The site on the bacterial small ribosomal subunit protein bS20 poses a mixed chemical problem. Its helical surface is crowded with arginines and lysines, with aliphatic and aromatic side chains among them, so a binder must contend with groups that prefer water right beside groups that prefer burial.

Target sequence: MANTKSAIKRIKISERNRIRNRVRLGKIKFYTKQFLKFLNENNIEEAKKILPEVISAIDKAAQKGTLHKNTAARKKSKLMKLLNQKLSANLSS

Starting minibinder, 91 residues: SEKDEIIALFREFKDLYGEGKSISALSKDDVKVLRSLFSEMKSELEEIAKTEPDPSEIKATIKEIEKVIAIFKKRIVELDAEEKAAAEANQ

A model of the two together, with the target as the first chain:
């Protein structure tokens, strides 16, 4: 059972009560925020540079059991979709 | 080792975001998120220290993290004051 995005900071989301999970989720949260910020600024070069770091952090969290594999796959898919949508909009302009 | 991974992660984020002019380029929300992340790293190192035969390196690193957290707290206060001053100037 999971709460909303704030779930990262609350024990009720994770059955594993380990602080290391919070650090992994915190890294994902911050890098994702920077990626989205770059997309909003139409800074595609920086978005492309940070995207591998976000994907790696998500994969590491899934590997370590911090995220369910389905949740990790959905997060990665959403990030790729957002980049592709931005690239398509720029080409149309 | 586990402690080495967290120490390396702290160094990575401190070098990128936690020093001098890098902090001033961050939004208030970004500063708050990073402060929270540094606090989580500190908590993880505190847990590791409980079972470490010689925790001196861990304790030194925790003191460094506390310094960065204090800088971020101060930066939040500065940003709050700047917002208040700007709002009063617009009255």
């Amino acid at each position: 059972m999971a709460n909303t995005k704030s779930a990262i900071k609350r024990i009720k989301i994770s059955e594993r009560n380990r602080i290391r999970n919070r650090v992994r989720l915190g890294k994902i949260k911050f890098y994702t925020k920077q990626f989205l910020k770059f997309l909003n600024e139409n800074n595609i070069e920086e978005a492309k540079k940070i995207l591998p770091e976000v994907i790696s952090a998500i994969d590491k969290a899934a590997q370590k059991g911090t995220l369910h594999k389905n949740t990790a796959a959905r997060k990665k898919s959403k990030l790729m979709k957002l980049l592709n949508q931005k690239l398509s909009a720029n080409l149309s302009s | 080792s586990e402690k080495d991974e967290i120490i390396a992660l702290f160094r990575e984020f401190k070098d990128l975001y936690g020093e001098g002019k890098s902090i001033s380029a961050l939004s208030k929300d970004d500063v708050k998120v990073l402060r929270s992340l540094f606090s989580e790293m500190k908590s993880e190192l505190e847990e590791i220290a409980k079972t470490e035969p010689d925790p001196s390196e861990i304790k030194a690193t925790i003191k460094e993290i506390e310094k960065v957290i204090a800088i971020f707290k101060k930066r939040i206060v500065e940003l709050d004051a700047e917002e208040k001053a700007a709002a009063e100037a617009n009255q």

The binder meets the site through its first and third helices, and each step ranks a variant against the running best. All structures and binding effects here are computed, and none is measured in a laboratory.

## Step 1: positions 5 and 16

Tryptophan in place of binder Glu5, with methionine in place of Leu16, gives a large predicted loss. Glu5 has no steady partner beforehand, and Leu16 only grazes target Tyr31. The variant cannot be placed reliably on the target, and such sparse contacts do not explain why.

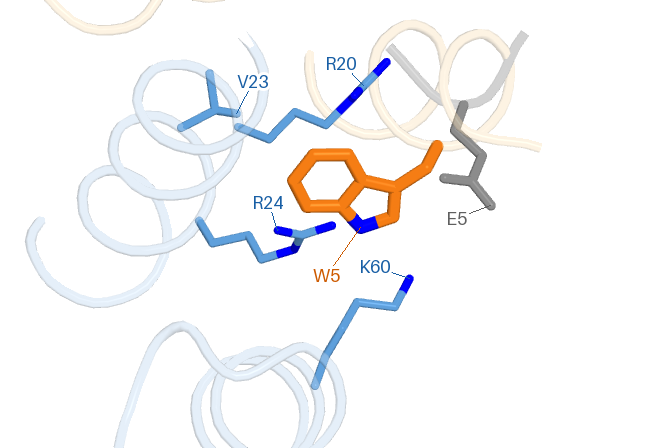
Tryptophan (orange) in place of binder Glu5 (gray), with target Arg20, Val23, Arg24 and Lys60 in blue. Dashes in these pictures mark polar contacts in a single prediction; the description keeps to bonds found in a majority of the models.

## Step 2: positions 13 and 40

With isoleucine in place of Phe13 and threonine in place of Glu40, the binder ranks far lower. Phe13 originally lies against target Lys27, Phe30 and Tyr31, and Glu40 against target Arg22. No dependable complex emerges afterward. Losing the ring is a plausible cause, but neither replacement is isolated.

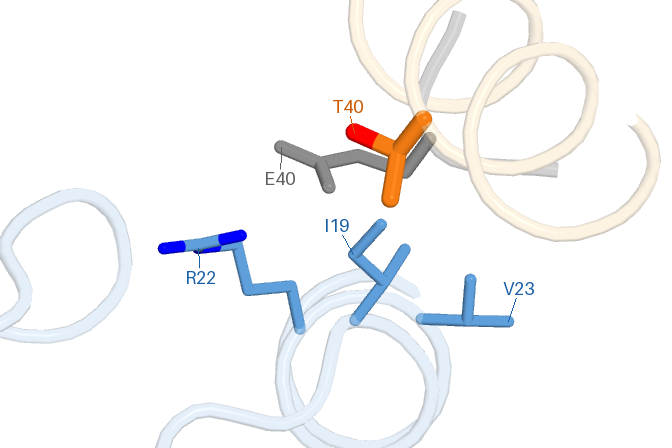
Threonine in place of binder Glu40, overlaid on the earlier pose beside target Ile19, Arg22 and Val23.

## Step 3: positions 6 and 40

Leucine in place of binder Ile6 and valine in place of Glu40 are predicted to weaken binding greatly. Ile6 has no lasting target contact, Glu40 leans on target Arg22, and the variant's placement is uncertain. Valine, like threonine, is β-branched and tends to suit helices poorly, which may contribute.

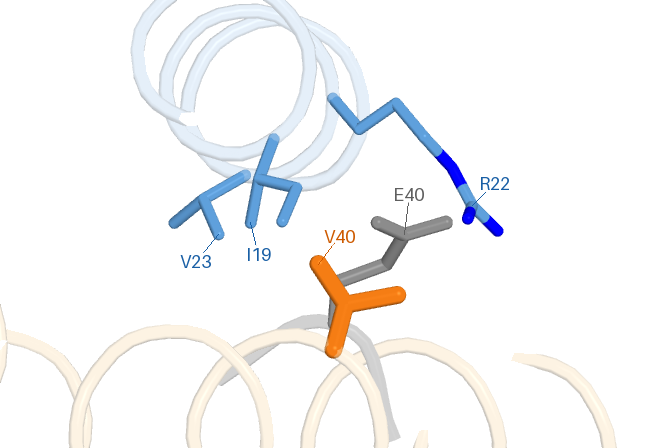
Valine in place of binder Glu40, near target Ile19, Arg22 and Val23.

## Step 4: position 13

Tyrosine in place of binder Phe13 ranks far lower. Only a hydroxyl is added to the ring that meets target Lys27, Phe30 and Tyr31, yet the model no longer settles on a binding mode. Perhaps this spot offers neither room nor a partner for the polar tip.

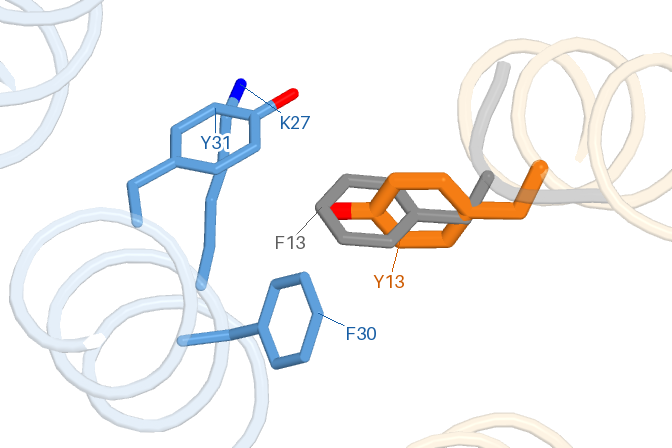
Tyrosine in place of binder Phe13, overlaid on the earlier pose with target Lys27, Phe30 and Tyr31.

## Step 5: position 40

Aspartate in place of binder Glu40 brings a large predicted gain and becomes the running best. Glutamate merely rests against target Arg22, whereas aspartate keeps that contact and adds a salt bridge. The charge is unchanged, so the shorter side chain probably positions its carboxylate better.

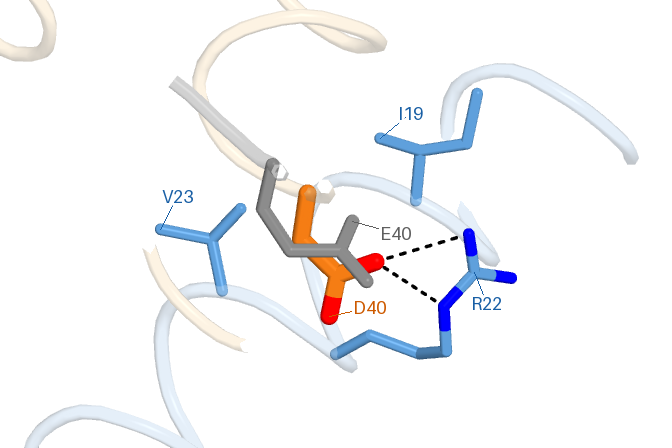
Aspartate in place of binder Glu40, with target Ile19, Arg22 and Val23.

## Step 6: positions 13 and 40

Isoleucine in place of binder Phe13, now with serine in place of Asp40, produces a large predicted loss. The pair removes both the ring against target Phe30 and Tyr31 and the charge that pairs with target Arg22. Either could matter, and there is no trustworthy new pose to inspect.

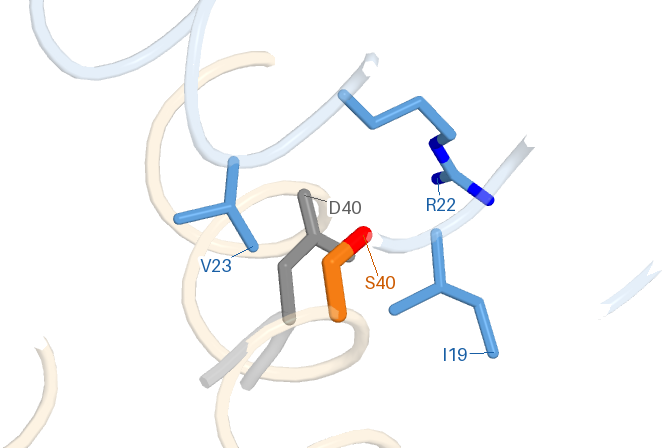
Serine in place of binder Asp40, beside target Ile19, Arg22 and Val23.

## Step 7: positions 16 and 43

Lysine in place of binder Leu16 and glutamate in place of Ser43 are predicted to strengthen binding, and both are carried forward. Where leucine only brushes target Tyr31, lysine hydrogen-bonds to it and forms a salt bridge with target Glu53. Glu43 retains serine's contact with target Ile19 and adds a bridge to target Arg22. Each finds an opposite charge, so either may contribute.

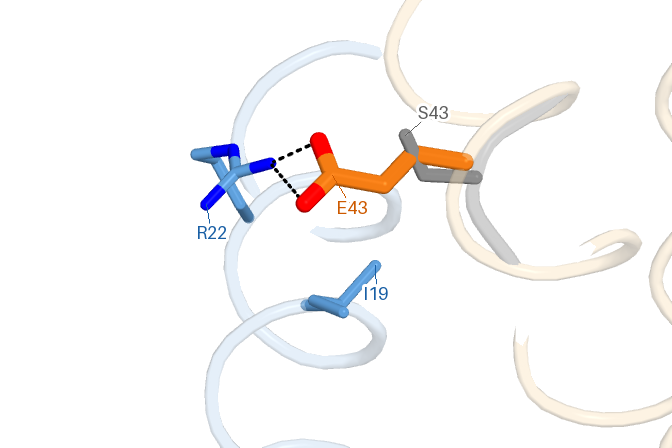
Glutamate in place of binder Ser43, with target Ile19 and Arg22.

## Step 8: position 37

Alanine in place of binder Leu37 ranks far lower. Leucine covers target Val23 and Gly26, while alanine holds no steady contact. Glycine leaves a hollow on a helix surface, and a methyl group is probably too short to fill it. Elsewhere, binder Asp30 gains contact with target Phe30, and binder Glu47 loses target Ile19.

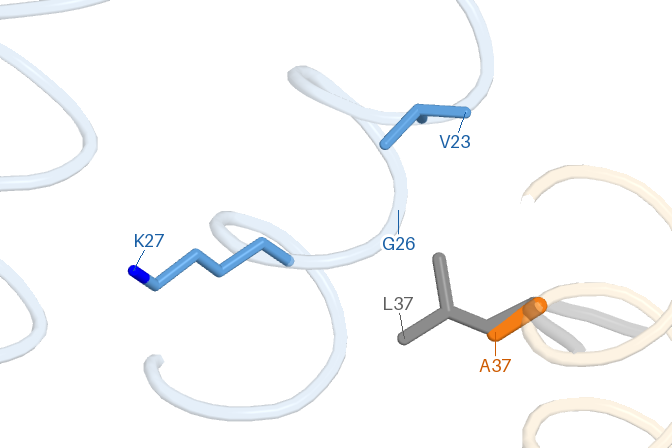
Alanine in place of binder Leu37, opposite target Val23, Gly26 and Lys27.

## Step 9: positions 40 and 44

With alanine in place of Asp40 and leucine in place of Glu44, the binder ranks higher and becomes the running best. Ala40 gives up the salt bridge to target Arg22 but nestles against that residue and target Val23. Leu44 likewise loses the bridge to target Arg20 while still lying against it and target Ile19.

Binder Lys16 also loses its bonds to target Tyr31 and Glu53, and binder Glu12 its bridge to target Lys27. A gain despite all this suggests that the patch suits nonpolar groups, which can cover the arginines' hydrocarbon stems without the cost of stripping water from a carboxylate.

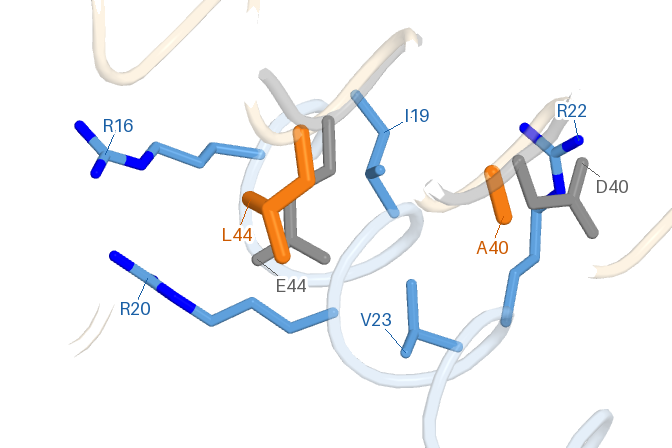
Leucine in place of binder Glu44 and alanine in place of Asp40, with target Arg16, Ile19, Arg20, Arg22 and Val23.

## Step 10: positions 30 and 43

Methionine in place of binder Asp30 and glutamine in place of Glu43 leave the ranking about level, and neither is kept. Asp30 bridges to target Lys33 and Lys37 and hydrogen-bonds to target Gln34; methionine instead lies along these residues and target Phe30. Gln43 stays on target Ile19 and trades the bridge to target Arg22 for a hydrogen bond. Added packing may offset the lost charge pairs.

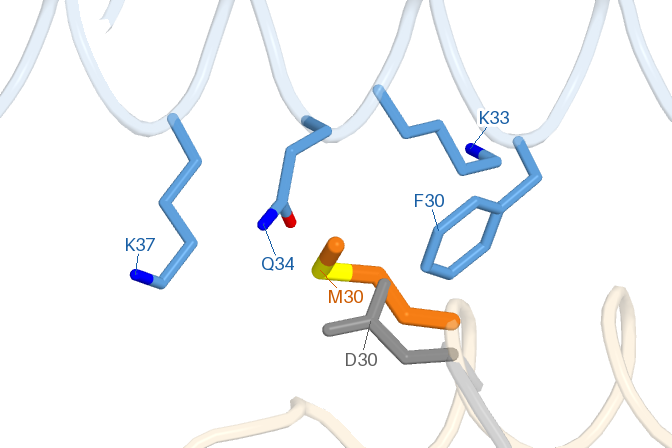
Methionine in place of binder Asp30, among target Phe30, Lys33, Gln34 and Lys37.

## Step 11: positions 30 and 37

Glutamine in place of binder Asp30, with isoleucine in place of Leu37, gives a predicted loss. Gln30 keeps the hydrogen bond to target Gln34 and touches target Phe30 and Lys33, but the salt bridges go. Ile37 still reaches target Gly26, yet both it and binder Ala40 lose target Val23. Leucine's shape may therefore matter, although the lost charge could too.

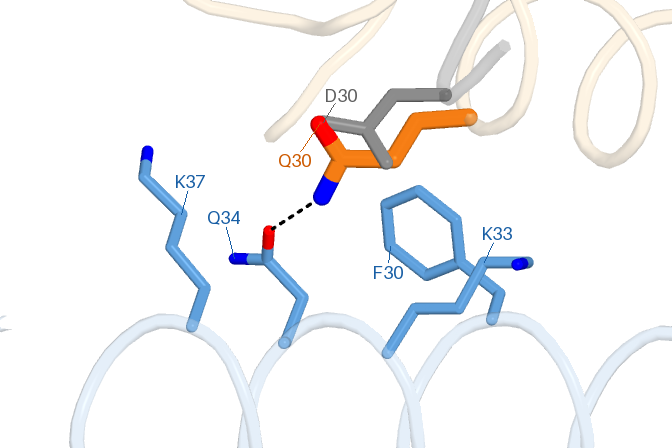
Glutamine in place of binder Asp30, with target Phe30, Lys33, Gln34 and Lys37.

## Step 12: positions 30 and 47

Tryptophan in place of binder Asp30 and tyrosine in place of Glu47 are predicted to weaken binding sharply. Trp30 exchanges aspartate's polar bonds for contact with the same residues that methionine reaches. Tyr47 stays against target Arg16 and removes a like-charge approach to target Glu15, while binder Tyr17 loses target Tyr31. Bulk may shift the fit, but the contacts hardly explain so large a loss.

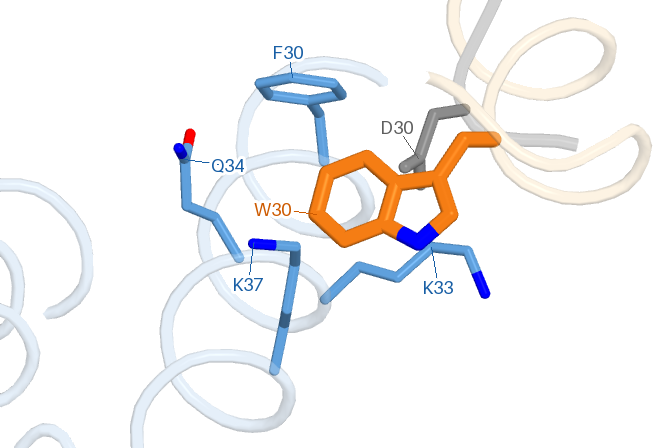
Tryptophan in place of binder Asp30, beside target Phe30, Lys33, Gln34 and Lys37.

## Step 13: positions 17 and 30

Tryptophan in place of binder Tyr17 and serine in place of Asp30 make little predicted difference, so the running best stands. The larger ring keeps target Phe30 and Tyr31 and extends to target Gln34 and Ile50, and binder Leu26 picks up target Phe30. Serine preserves the hydrogen bond to target Gln34 but forfeits the lysine bridges. These effects may cancel.

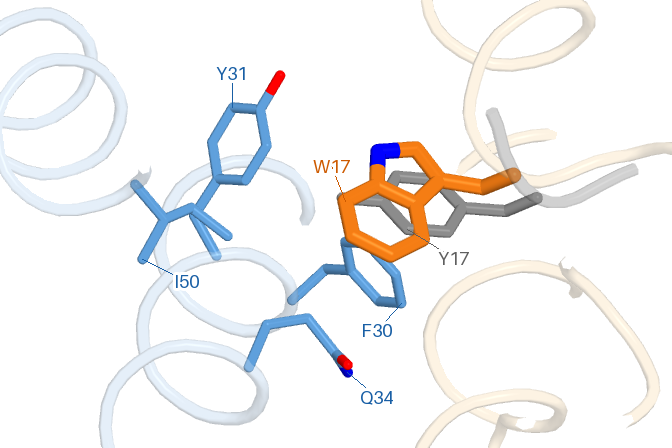
Tryptophan in place of binder Tyr17, with target Phe30, Tyr31, Gln34 and Ile50.

## Step 14: positions 16 and 44

With leucine in place of Lys16 and glutamate in place of Leu44, the binder ranks far lower. Position 16 only skims target Tyr31 either way. Glu44 regains its bridge to target Arg20, and binder Glu43 adds one to target Arg18, while binder Tyr17 loses target Tyr31. Together with step 9, this suggests that position 44 prefers a hydrophobic side chain, though it never changes alone.

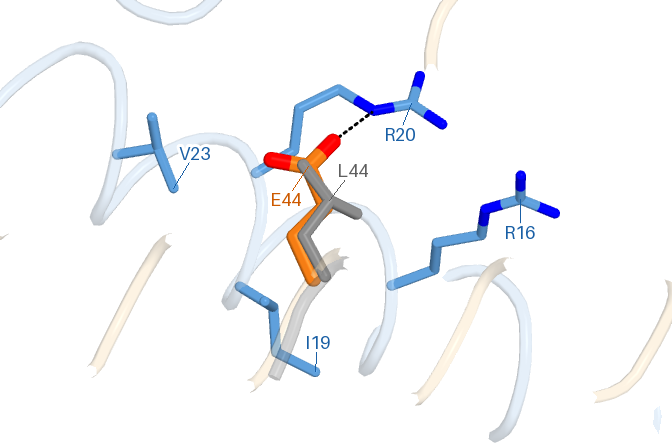
Glutamate in place of binder Leu44, near target Arg16, Ile19, Arg20 and Val23.

## Step 15: position 13

Tyrosine in place of binder Phe13, tried on the current running best, gives a predicted loss. The ring remains against target Phe30 and Tyr31 but leaves target Lys27. The penalty is milder than in step 4, possibly because the rest of the interface now holds the binder in position.

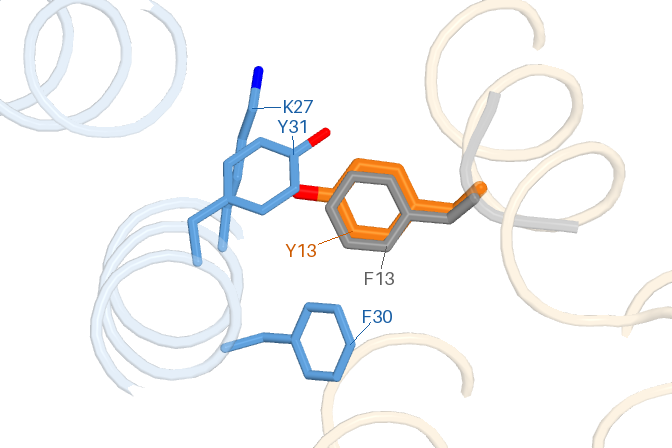
Tyrosine in place of binder Phe13, with target Lys27, Phe30 and Tyr31.

## Step 16: positions 30 and 44

Lysine in place of both binder Asp30 and Leu44 causes a large predicted loss. The old residues face target Lys33 and Lys37, and target Ile19 and Arg20, respectively. Adding positive charge at both spots probably brings repulsion, though the resulting pose is too uncertain to show it.

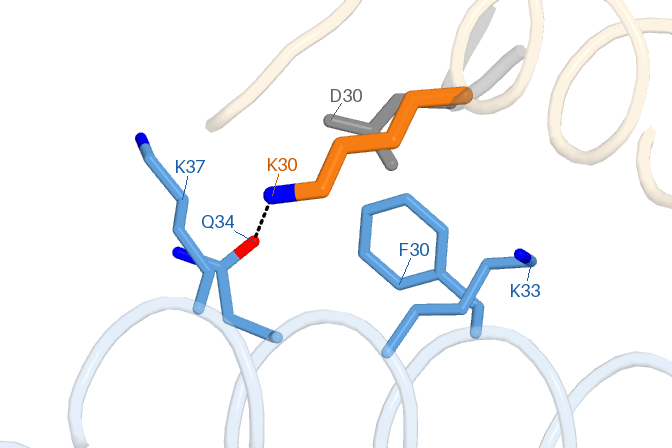
Lysine in place of binder Asp30, with target Phe30, Lys33, Gln34 and Lys37.

## Step 17: positions 25 and 40

Glutamine in place of binder Ala25 and histidine in place of Ala40 rank about even with the running best and are not kept. Position 25 remains at the fringe of target Lys37. Histidine meets target Arg22 and Val23 as alanine does, although binder Glu43 loses its bridge to that arginine. Position 40 apparently has room for a ring.

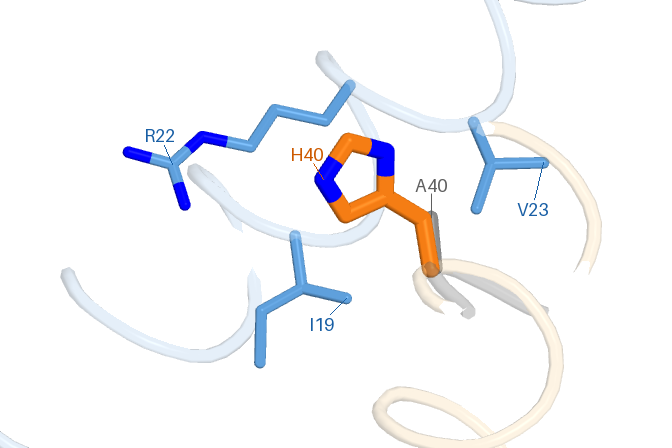
Histidine in place of binder Ala40, beside target Ile19, Arg22 and Val23.

## What the target wants

The best design overall comes from step 9 and carries Lys16, Ala40, Glu43 and Leu44. It ranks far higher than the start, and its interface is predicted with confidence.

Final sequence: SEKDEIIALFREFKDKYGEGKSISALSKDDVKVLRSLFSAMKELLEEIAKTEPDPSEIKATIKEIEKVIAIFKKRIVELDAEEKAAAEANQ

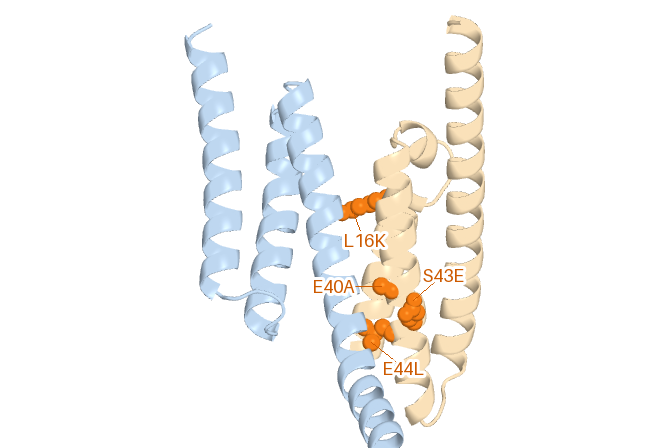
The final complex, with the target pale blue, the binder pale orange and side chains that differ from the start as orange spheres.

The predictions favor a hydrophobic center despite the target's positive charge. The clearest evidence is for binder Phe13 against target Lys27, Phe30 and Tyr31, and binder Leu37 over target Val23 and Gly26. Paired replacements also support binder Leu44 against target Ile19 and Arg20. At binder position 40, aspartate outranks glutamate, while alanine or histidine serves alongside Leu44.

Around that center, the favored design has an aromatic ring at position 17, Glu43 beside target Arg22, and Asp30 beside target Lys33 and Lys37, although neutral residues can match these acids in variants that add packing. The predictions argue against a hydroxyl on binder Phe13 or a shortened Leu37. On the less direct evidence of paired replacements, they also disfavor isoleucine at 13 or 37, β-branching at 40, tryptophan or lysine at 30, and either charge at 44.